Designing a minibinder against a bacterial COQ10 START domain protein

The target is a bacterial coenzyme Q-binding protein COQ10 START domain-containing protein.

Target sequence: MANVTVYRTIHSPIEKVWESWDDFGGIYKFNPNLKHSRLIDGSQATGAGAKRQCDISDGKNWIREEVLEYVPHKSMKINIYEGTMPLKSAIATLRFRRVTANRTEVSMAMDFEPKMGLLGKLMLPMMKPKFRGMLNSLLEGNDAFVTQGQLANAV

Starting minibinder sequence: SPHISIPEAVRRIRAMRDFFQRLDLAQLLRNARAGSDDVRVDDDDDDDDVDDDEFDARLARFAATGNSKEHAEEMAQFLLFF

Computed backbone of the complex, before any changes:
């Protein structure tokens, strides 16, 4: 099981930061790694059991995600349960911490196991920085969305 | 859709290692130089890091494996991901 974790402090109240992530089907609005996202399987809009599909910007890859644990304004654990990514398993954990009334620390941890034993071990040193870059881009996009209304992929 | 030959996969994997090592270092240096509360430097040790000699050994074992066709779709997924 491999892990990457990224952090960003966003100059916005925790309630506003949380609200952007709580629009579960709308993550494409601030995630530049995605072409689109939507709720699937008739799932509820948010909370434990909410499900989405995220279509990757390369036009070929996609993932499906389900909220496993949901603690408003504090944390959200998301299972990446199906997709085209080279992963046996992947769990993303969001955590939110009020630093001050107008400053929120967001962390995103990804715990994953690559497919393929030997190939997976060979590729692991490249998978970690790839995921770290993607997660950092996601948090940067969330910051711009929450603080400036900037949409990802606004072309 | 199409297969990637083992020699081509080896070349791409080596190039990816070089690229992502530079990218990861550049991100760490950028975070350290920022010096603000907005960005936190990740200083966790990564015990999955391998040195160049171990990487070369793993790559050689991969290149020597006799049955890349059995895993061709998964290999393509790995390489497309990057």
């Amino acid at each position: 099981m491999a892990n990457v974790t990224v952090y960003r402090t966003i100059h916005s109240p925790i309630e506003k930061v949380w609200e952007s992530w709580d629009d579960f089907g709308g993550i494409y609005k601030f995630n530049p790694n995605l072409k689109h996202s939507r709720l699937i399987d008739g799932s509820q809009a948010t909370g434990a059991g909410a499900k989405r599909q995220c279509d990757i910007s390369d036009g070929k890859n996609w993932i499906r995600e389900e909220v496993l644990e949901y603690v408003p304004h504090k944390s959200m654990k998301i299972n990446i349960y199906e997709g085209t990514m080279p992963l046996k398993s992947a769990i993303a954990t969001l955590r939110f911490r009020r630093v001050t009334a107008n400053r929120t620390e967001v962390s995103m941890a990804m715990d994953f196991e690559p497919k393929m034993g030997l190939l997976g071990k060979l590729m692991l040193p490249m998978m970690k920085p790839k995921f770290r870059g993607m997660l950092n881009s996601l948090l940067e996009g969330n910051d711009a969305f929450v603080t400036q209304g900037q949409l990802a992929n606004a072309v | 859709s199409p297969h990637i030959s083992i020699p081509e996969a080896v070349r791409r994997i080596r190039a990816m290692r070089d690229f992502f090592q530079r990218l990861d270092l550049a991100q760490l240096l950028r975070n350290a130089r920022a010096g603000s509360d907005d960005v936190r430097v990740d200083d966790d040790d990564d015990d999955d890091d391998v040195d160049d000699d171990e990487f070369d050994a793993r790559l050689a074992r991969f290149a020597a494996t006799g049955n890349s066709k059995e895993h061709a779709e998964e290999m393509a997924q790995f390489l497309l991901f990057f």

All structures and binding effects here are model predictions, and experiments might show something different.

The first design changes the binder's Arg30 to Glu, Asp42 to Glu and Phe78 to Tyr, and predicted binding is essentially unchanged. Position 30, in the first helix, stays clear of the target. In the long loop, Glu42 pairs backbones with target Thr5 and hydrogen bonds to Tyr7, while Tyr78, in the third helix, keeps most of the old ring's packing. The added contacts bring no net gain, so the starting design stays.

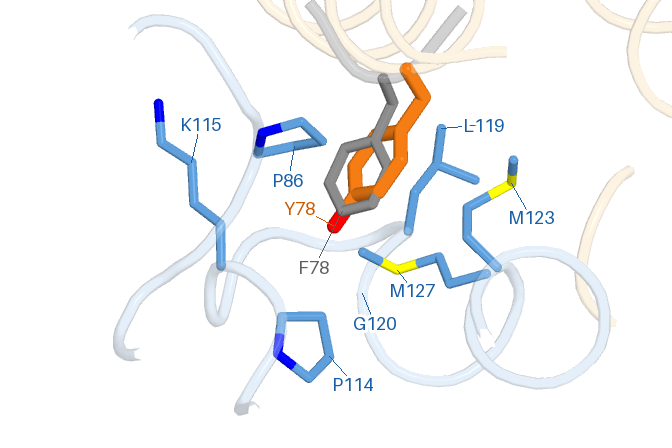
Phe78 to Tyr near target Pro86, Leu119, Met123 and Met127, with the old side chain gray, the new one orange and target residues blue. Throughout, dashed lines are the polar contacts of just the one model drawn; the description keeps to bonds found in a majority of the models.

Changing Arg17 to Phe in the binder's first helix is predicted to diminish binding. The arginine lies against target Met126, whereas the variant cannot be placed reliably. A rigid ring may fit poorly where a flexible chain served, and it is not kept.

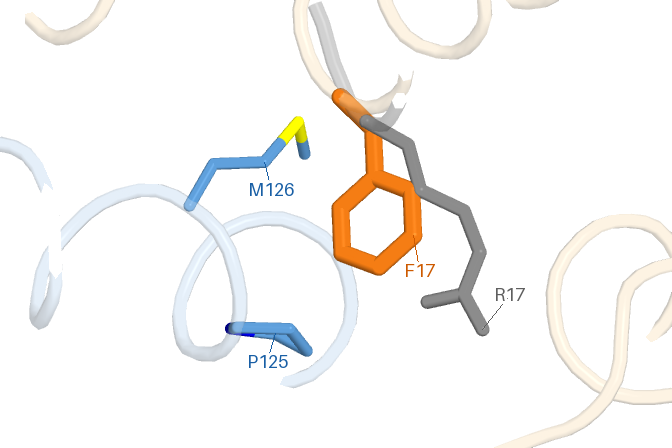
Arg17 to Phe, overlaid on the earlier design's pose, beside target Pro125 and Met126.

With binder Ile13 to Val, Asp42 to Leu and Phe81 to Ile, predicted binding is reduced. Ile13 rests on target Leu122 and Met123, Asp42 grazes Thr5, and Phe81 sits among Met85, Pro86, Lys130 and Phe131. Shrinking the hydrophobic side chains could loosen the fit, but the variant's pose is uncertain and no single substitution can be blamed. The set is dropped.

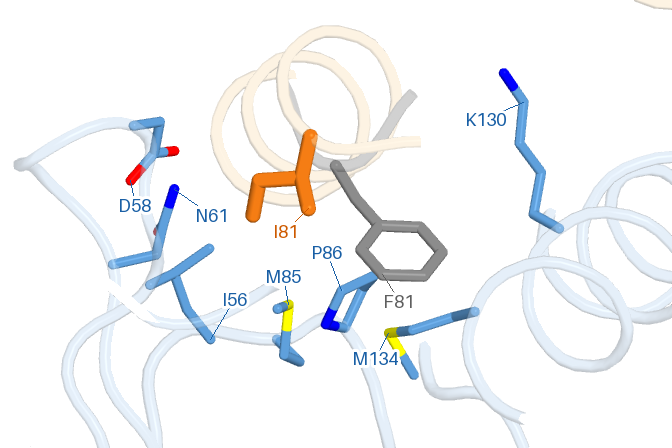
Phe81 to Ile near target Met85, Pro86, Lys130 and Met134.

Taking the binder's C-terminal Phe82 to Asn is expected to reduce affinity. The ring lies against target Met123, Met126, Met127 and Lys130, a largely greasy surface that a small amide would probably cover poorly. No dependable pose emerges, and Phe82 stays.

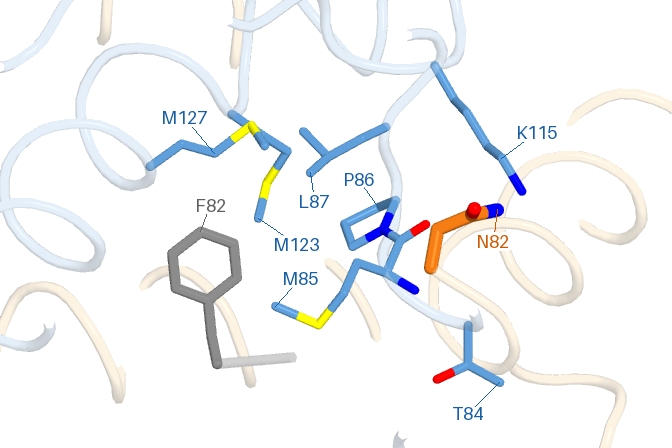
Phe82 to Asn, overlaid on the earlier design's pose, near target Pro86, Met123 and Met127.

On its own, binder Phe78 to Tyr is predicted to boost binding. The ring still packs against target Pro86, Leu119, Met123 and Met127, trades Gly120 for Met116, and now hydrogen bonds to the Lys115 backbone. Tyrosine seems to suit a hydrophobic site with a polar partner at its rim. This becomes the best design so far, and suggests that the substitutions accompanying it earlier masked its benefit.

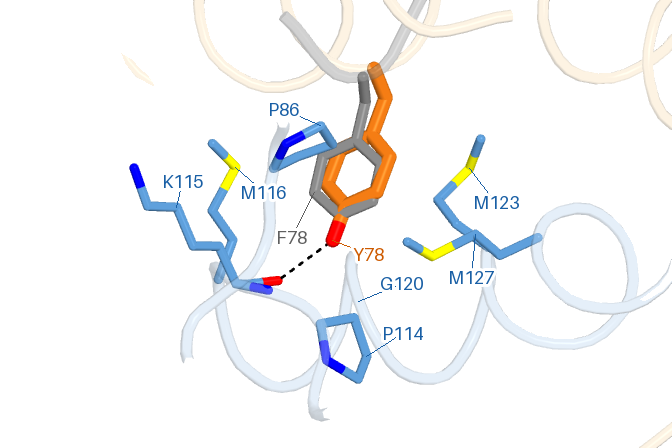
Phe78 to Tyr among target Lys115, Met116, Met123 and Met127.

Changing Asp24 to Ala in the binder's first helix leaves predicted binding about the same. Alanine still touches target Pro129 but gives up the salt bridge to Arg132. Binder Gln27 picks up hydrogen bonds to both of those residues, which may compensate. Asp24 is retained.

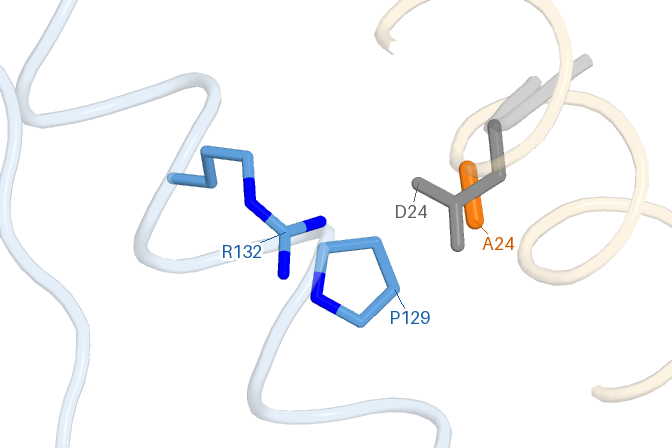
Asp24 to Ala beside target Pro129 and Arg132.

The next design makes binder Phe20 to Tyr, Val41 to Gln and Glu74 to Gln, and predicted binding is improved. Tyr20 keeps the contacts with target Met126, Pro129 and Lys130, and Gln74 stays against Met116. In the loop, valine touched only target Arg132, while the longer glutamine also reaches Val6 and hydrogen bonds to Asn136. That is the most visible difference, though the credit cannot be divided. All three are carried forward.

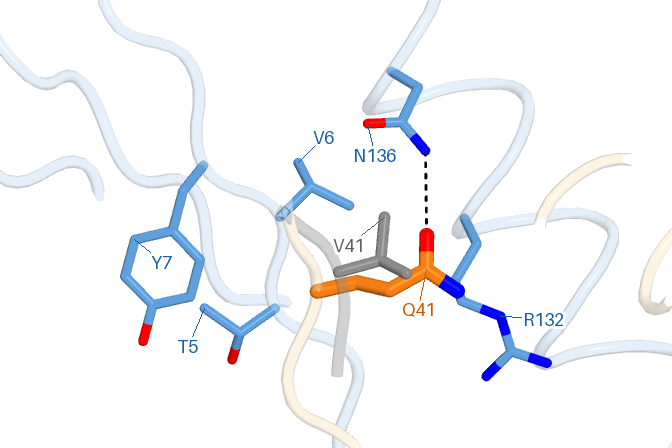
Val41 to Gln near target Val6, Arg132 and Asn136.

Going on from binder Gln41 to Phe is expected to enhance affinity. The hydrogen bond to target Asn136 disappears, and the ring packs against Val6, Arg132 and Asn136. Binder Leu23 and Gln27 also settle against target Pro129. A broad nonpolar face appears to be worth more here than the hydrogen bond, and this is now the best design so far.

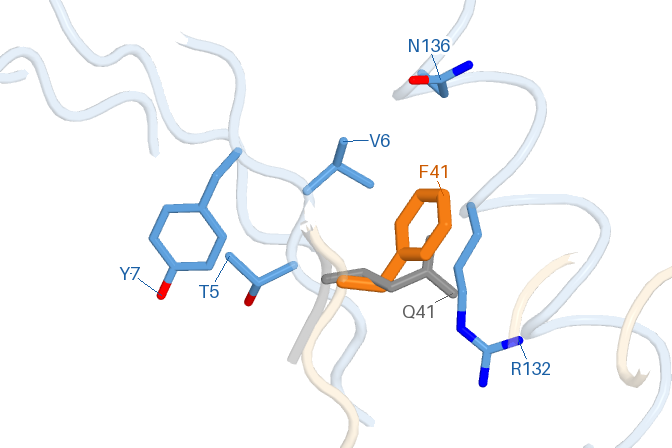
Gln41 to Phe near target Val6, Arg132 and Asn136.

Combining binder Asp24 to Phe, Val39 to Thr, Leu59 to Ile and Leu80 to Ile is predicted to diminish binding sharply. The original residues meet target Arg132, Arg8, Leu122 and Lys60, respectively, and the variant has no trustworthy pose. The lost salt bridge is unlikely to be the whole story, since Ala24 was tolerated. Beta-branched isoleucines might strain the helices, but the cause is unresolved and none of these is kept.

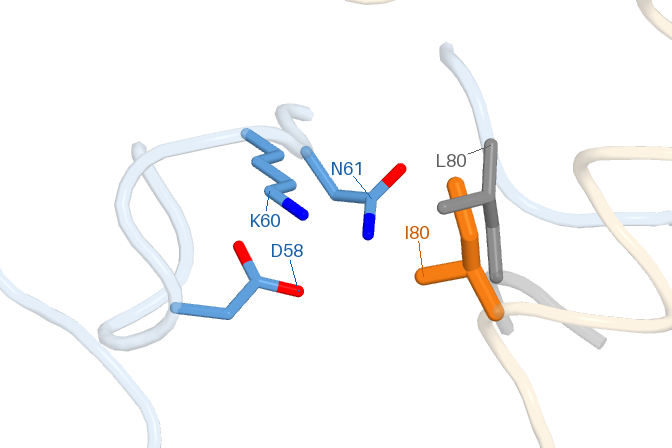
Leu80 to Ile near target Asp58, Lys60 and Asn61.

Predicted binding is also greatly reduced by binder Tyr20 to Arg, Asp48 to Glu, Arg58 to Tyr and Gln77 to Met. Beforehand, Asp48 only brushes target Pro125, Arg58 leans on Leu122, and Gln77 on Met116. Arg20 would replace a well-packed ring with a positive charge near target Lys130, a plausible liability, but the variant's placement is too uncertain to tell. The design is set aside.

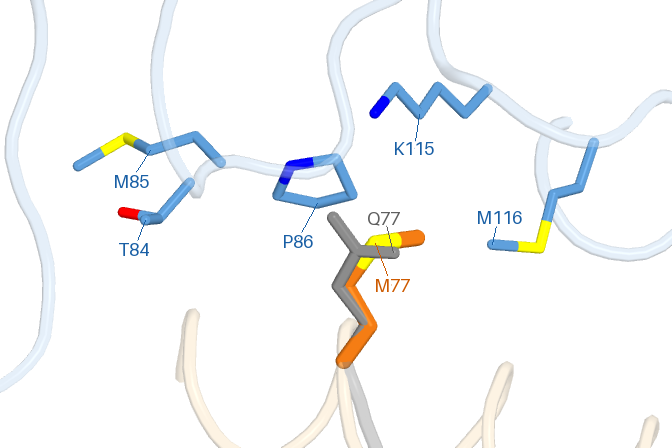
Gln77 to Met near target Thr84, Pro86 and Met116.

Changing Leu80 to Asn in the binder's third helix is predicted to boost binding. The backbone hydrogen bond with target Asn61 persists, while packing on Lys60 drops out in this model. Binder Tyr78 gains a hydrogen bond to the target's Pro86 backbone, and the loop loses bonds to Arg132 and Asn3. These shifts do not clearly explain the gain, though an amide may suit this polar edge better than leucine. Asn80 joins the best design so far.

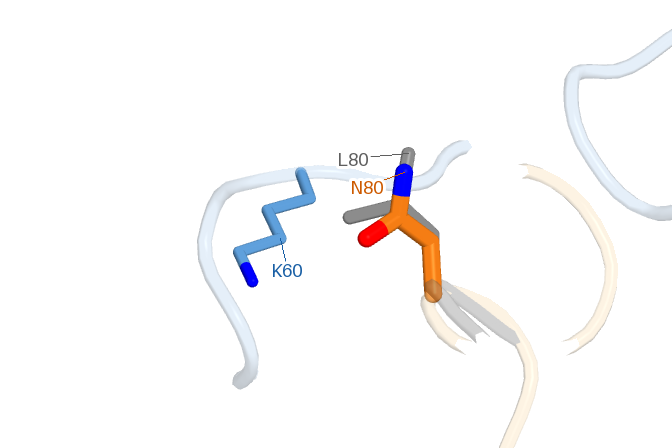
Leu80 to Asn beside target Lys60.

Reverting binder Phe41 to Gln is expected to reduce affinity. The hydrogen bond to target Asn136 returns, but binder Leu23 and Gln27 lose their hold on target Pro129. This mirrors the earlier exchange and strengthens the case for the ring, which stays.

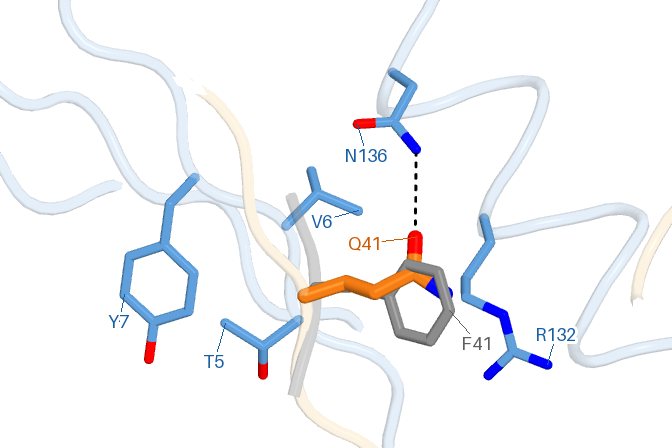
Phe41 to Gln near target Val6, Arg132 and Asn136.

With binder Ser5 to Thr, Met16 to Val, Asp42 to Lys and Gln77 to Val, predicted binding is improved. Position 5 remains off the interface, and Val16 still touches target Met126. Lys42 keeps the backbone pairing with target Thr5 and packs against it, giving up the contacts with Tyr7. Val77 loses a hydrogen bond to the target's Thr84 backbone but stays against Pro86 and Met116. Valine may suit those nonpolar neighbors, and lysine may ease repulsion in the very acidic loop, but neither is tested alone. All four go into the best design so far.

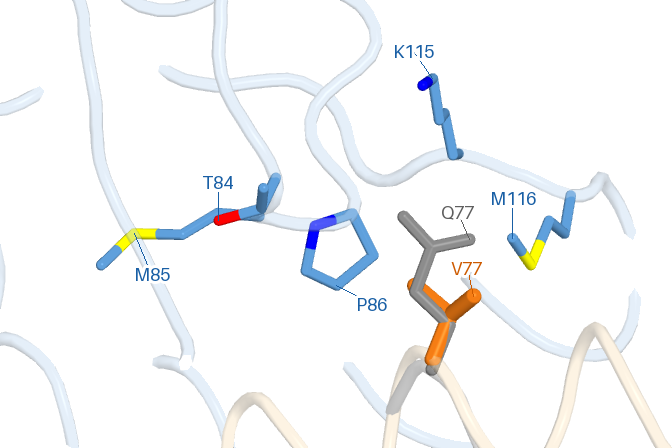
Gln77 to Val near target Thr84, Pro86 and Met116.

For Asp45 to Tyr in the binder's loop, predicted binding is effectively unchanged. Neither side chain makes lasting contact with the target, so the ring has no evident partner. It is not adopted.

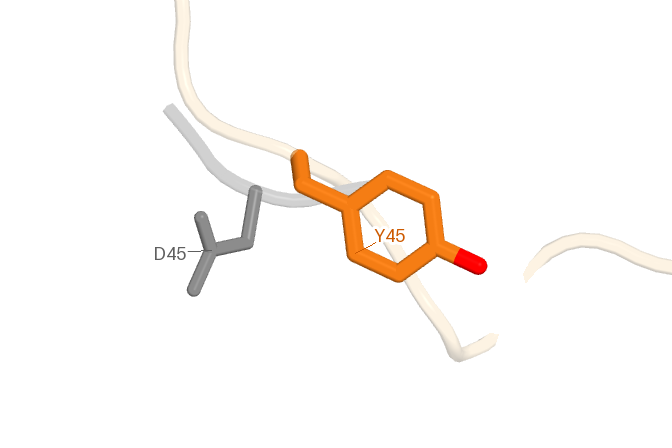
Asp45 to Tyr, with no target residue close enough to be drawn.

Changing binder Ile13 to Met is expected to leave affinity much as it was. Methionine keeps the contact with target Met123 and extends to Leu119, while binder Ser36 loses its backbone pairing with target Thr9. Either hydrophobic side chain seems adequate, and Ile13 remains.

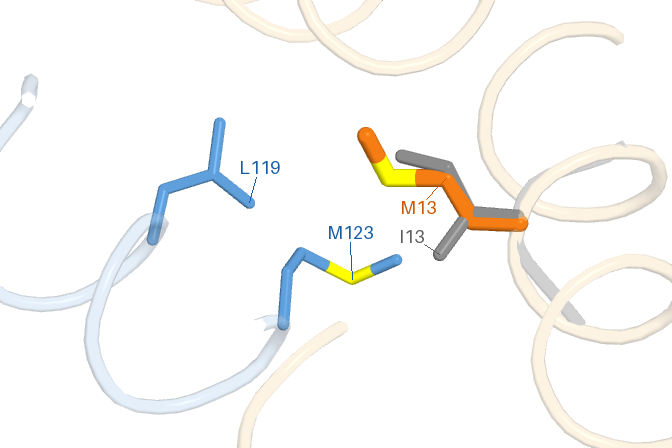
Ile13 to Met beside target Leu119 and Met123.

Together, binder Arg17 to Met, Leu23 to Val, Phe62 to Tyr and Phe81 to Ile are predicted to diminish binding severely. The first three originally touch target Met126, Pro129 and Leu119, respectively, while Phe81 nestles among Met85, Pro86, Met127, Lys130 and Phe131. The model cannot settle on a convincing pose, and the set is discarded. Both designs containing Ile81 fare worse, which hints that the ring matters without proving it.

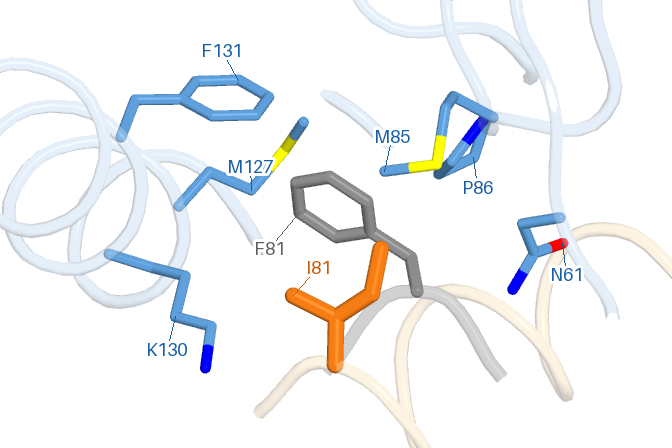
Phe81 to Ile among target Met85, Pro86, Met127, Lys130 and Phe131.

The best design overall therefore differs from the start by Thr5, Val16, Tyr20, Phe41, Lys42, Gln74, Val77, Tyr78 and Asn80. Its predicted binding is greatly improved, and its interface is modelled with confidence.

Final sequence: SPHITIPEAVRRIRAVRDFYQRLDLAQLLRNARAGSDDVRFKDDDDDDDVDDDEFDARLARFAATGNSKEHAEQMAVYLNFF

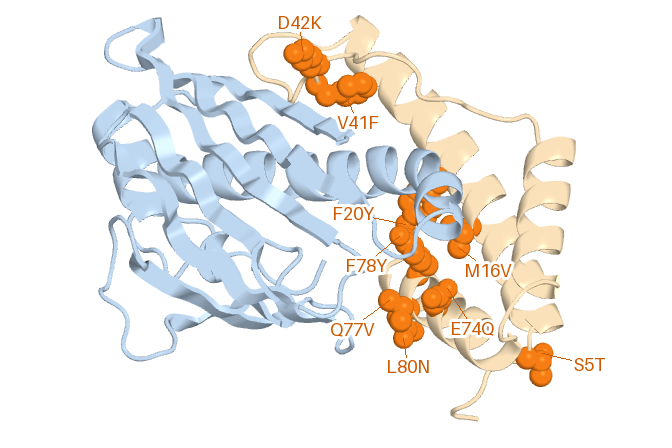
The whole final complex, with the target pale blue, the binder pale orange and side chains that differ from the start as orange spheres.

The predictions favor a binder that covers the target's methionine-rich helical surface, from Leu119 to Phe131, with hydrophobic side chains. Binder Tyr78, Phe81 and Phe82 sit at the center, with tyrosine preferred at 78, where it can also bond to the target's Lys115 backbone. Around them, binder positions 13, 16, 20, 55, 59 and 62 supply nonpolar packing, and the flexible Arg17 lies on target Met126.

The binder's loop adds backbone pairing with target Thr5, Tyr7 and Thr9, and the models prefer Phe to Gln at 41, against target Val6 and Arg132. At binder position 80, beside target Lys60 and Asn61, they prefer Asn to Leu. Little is predicted to come from a ring at binder position 45, and the Asp24 salt bridge appears dispensable. The substitutions to avoid, on these predictions, are Phe at 17, Asn at 82 and, less certainly, Ile at 81.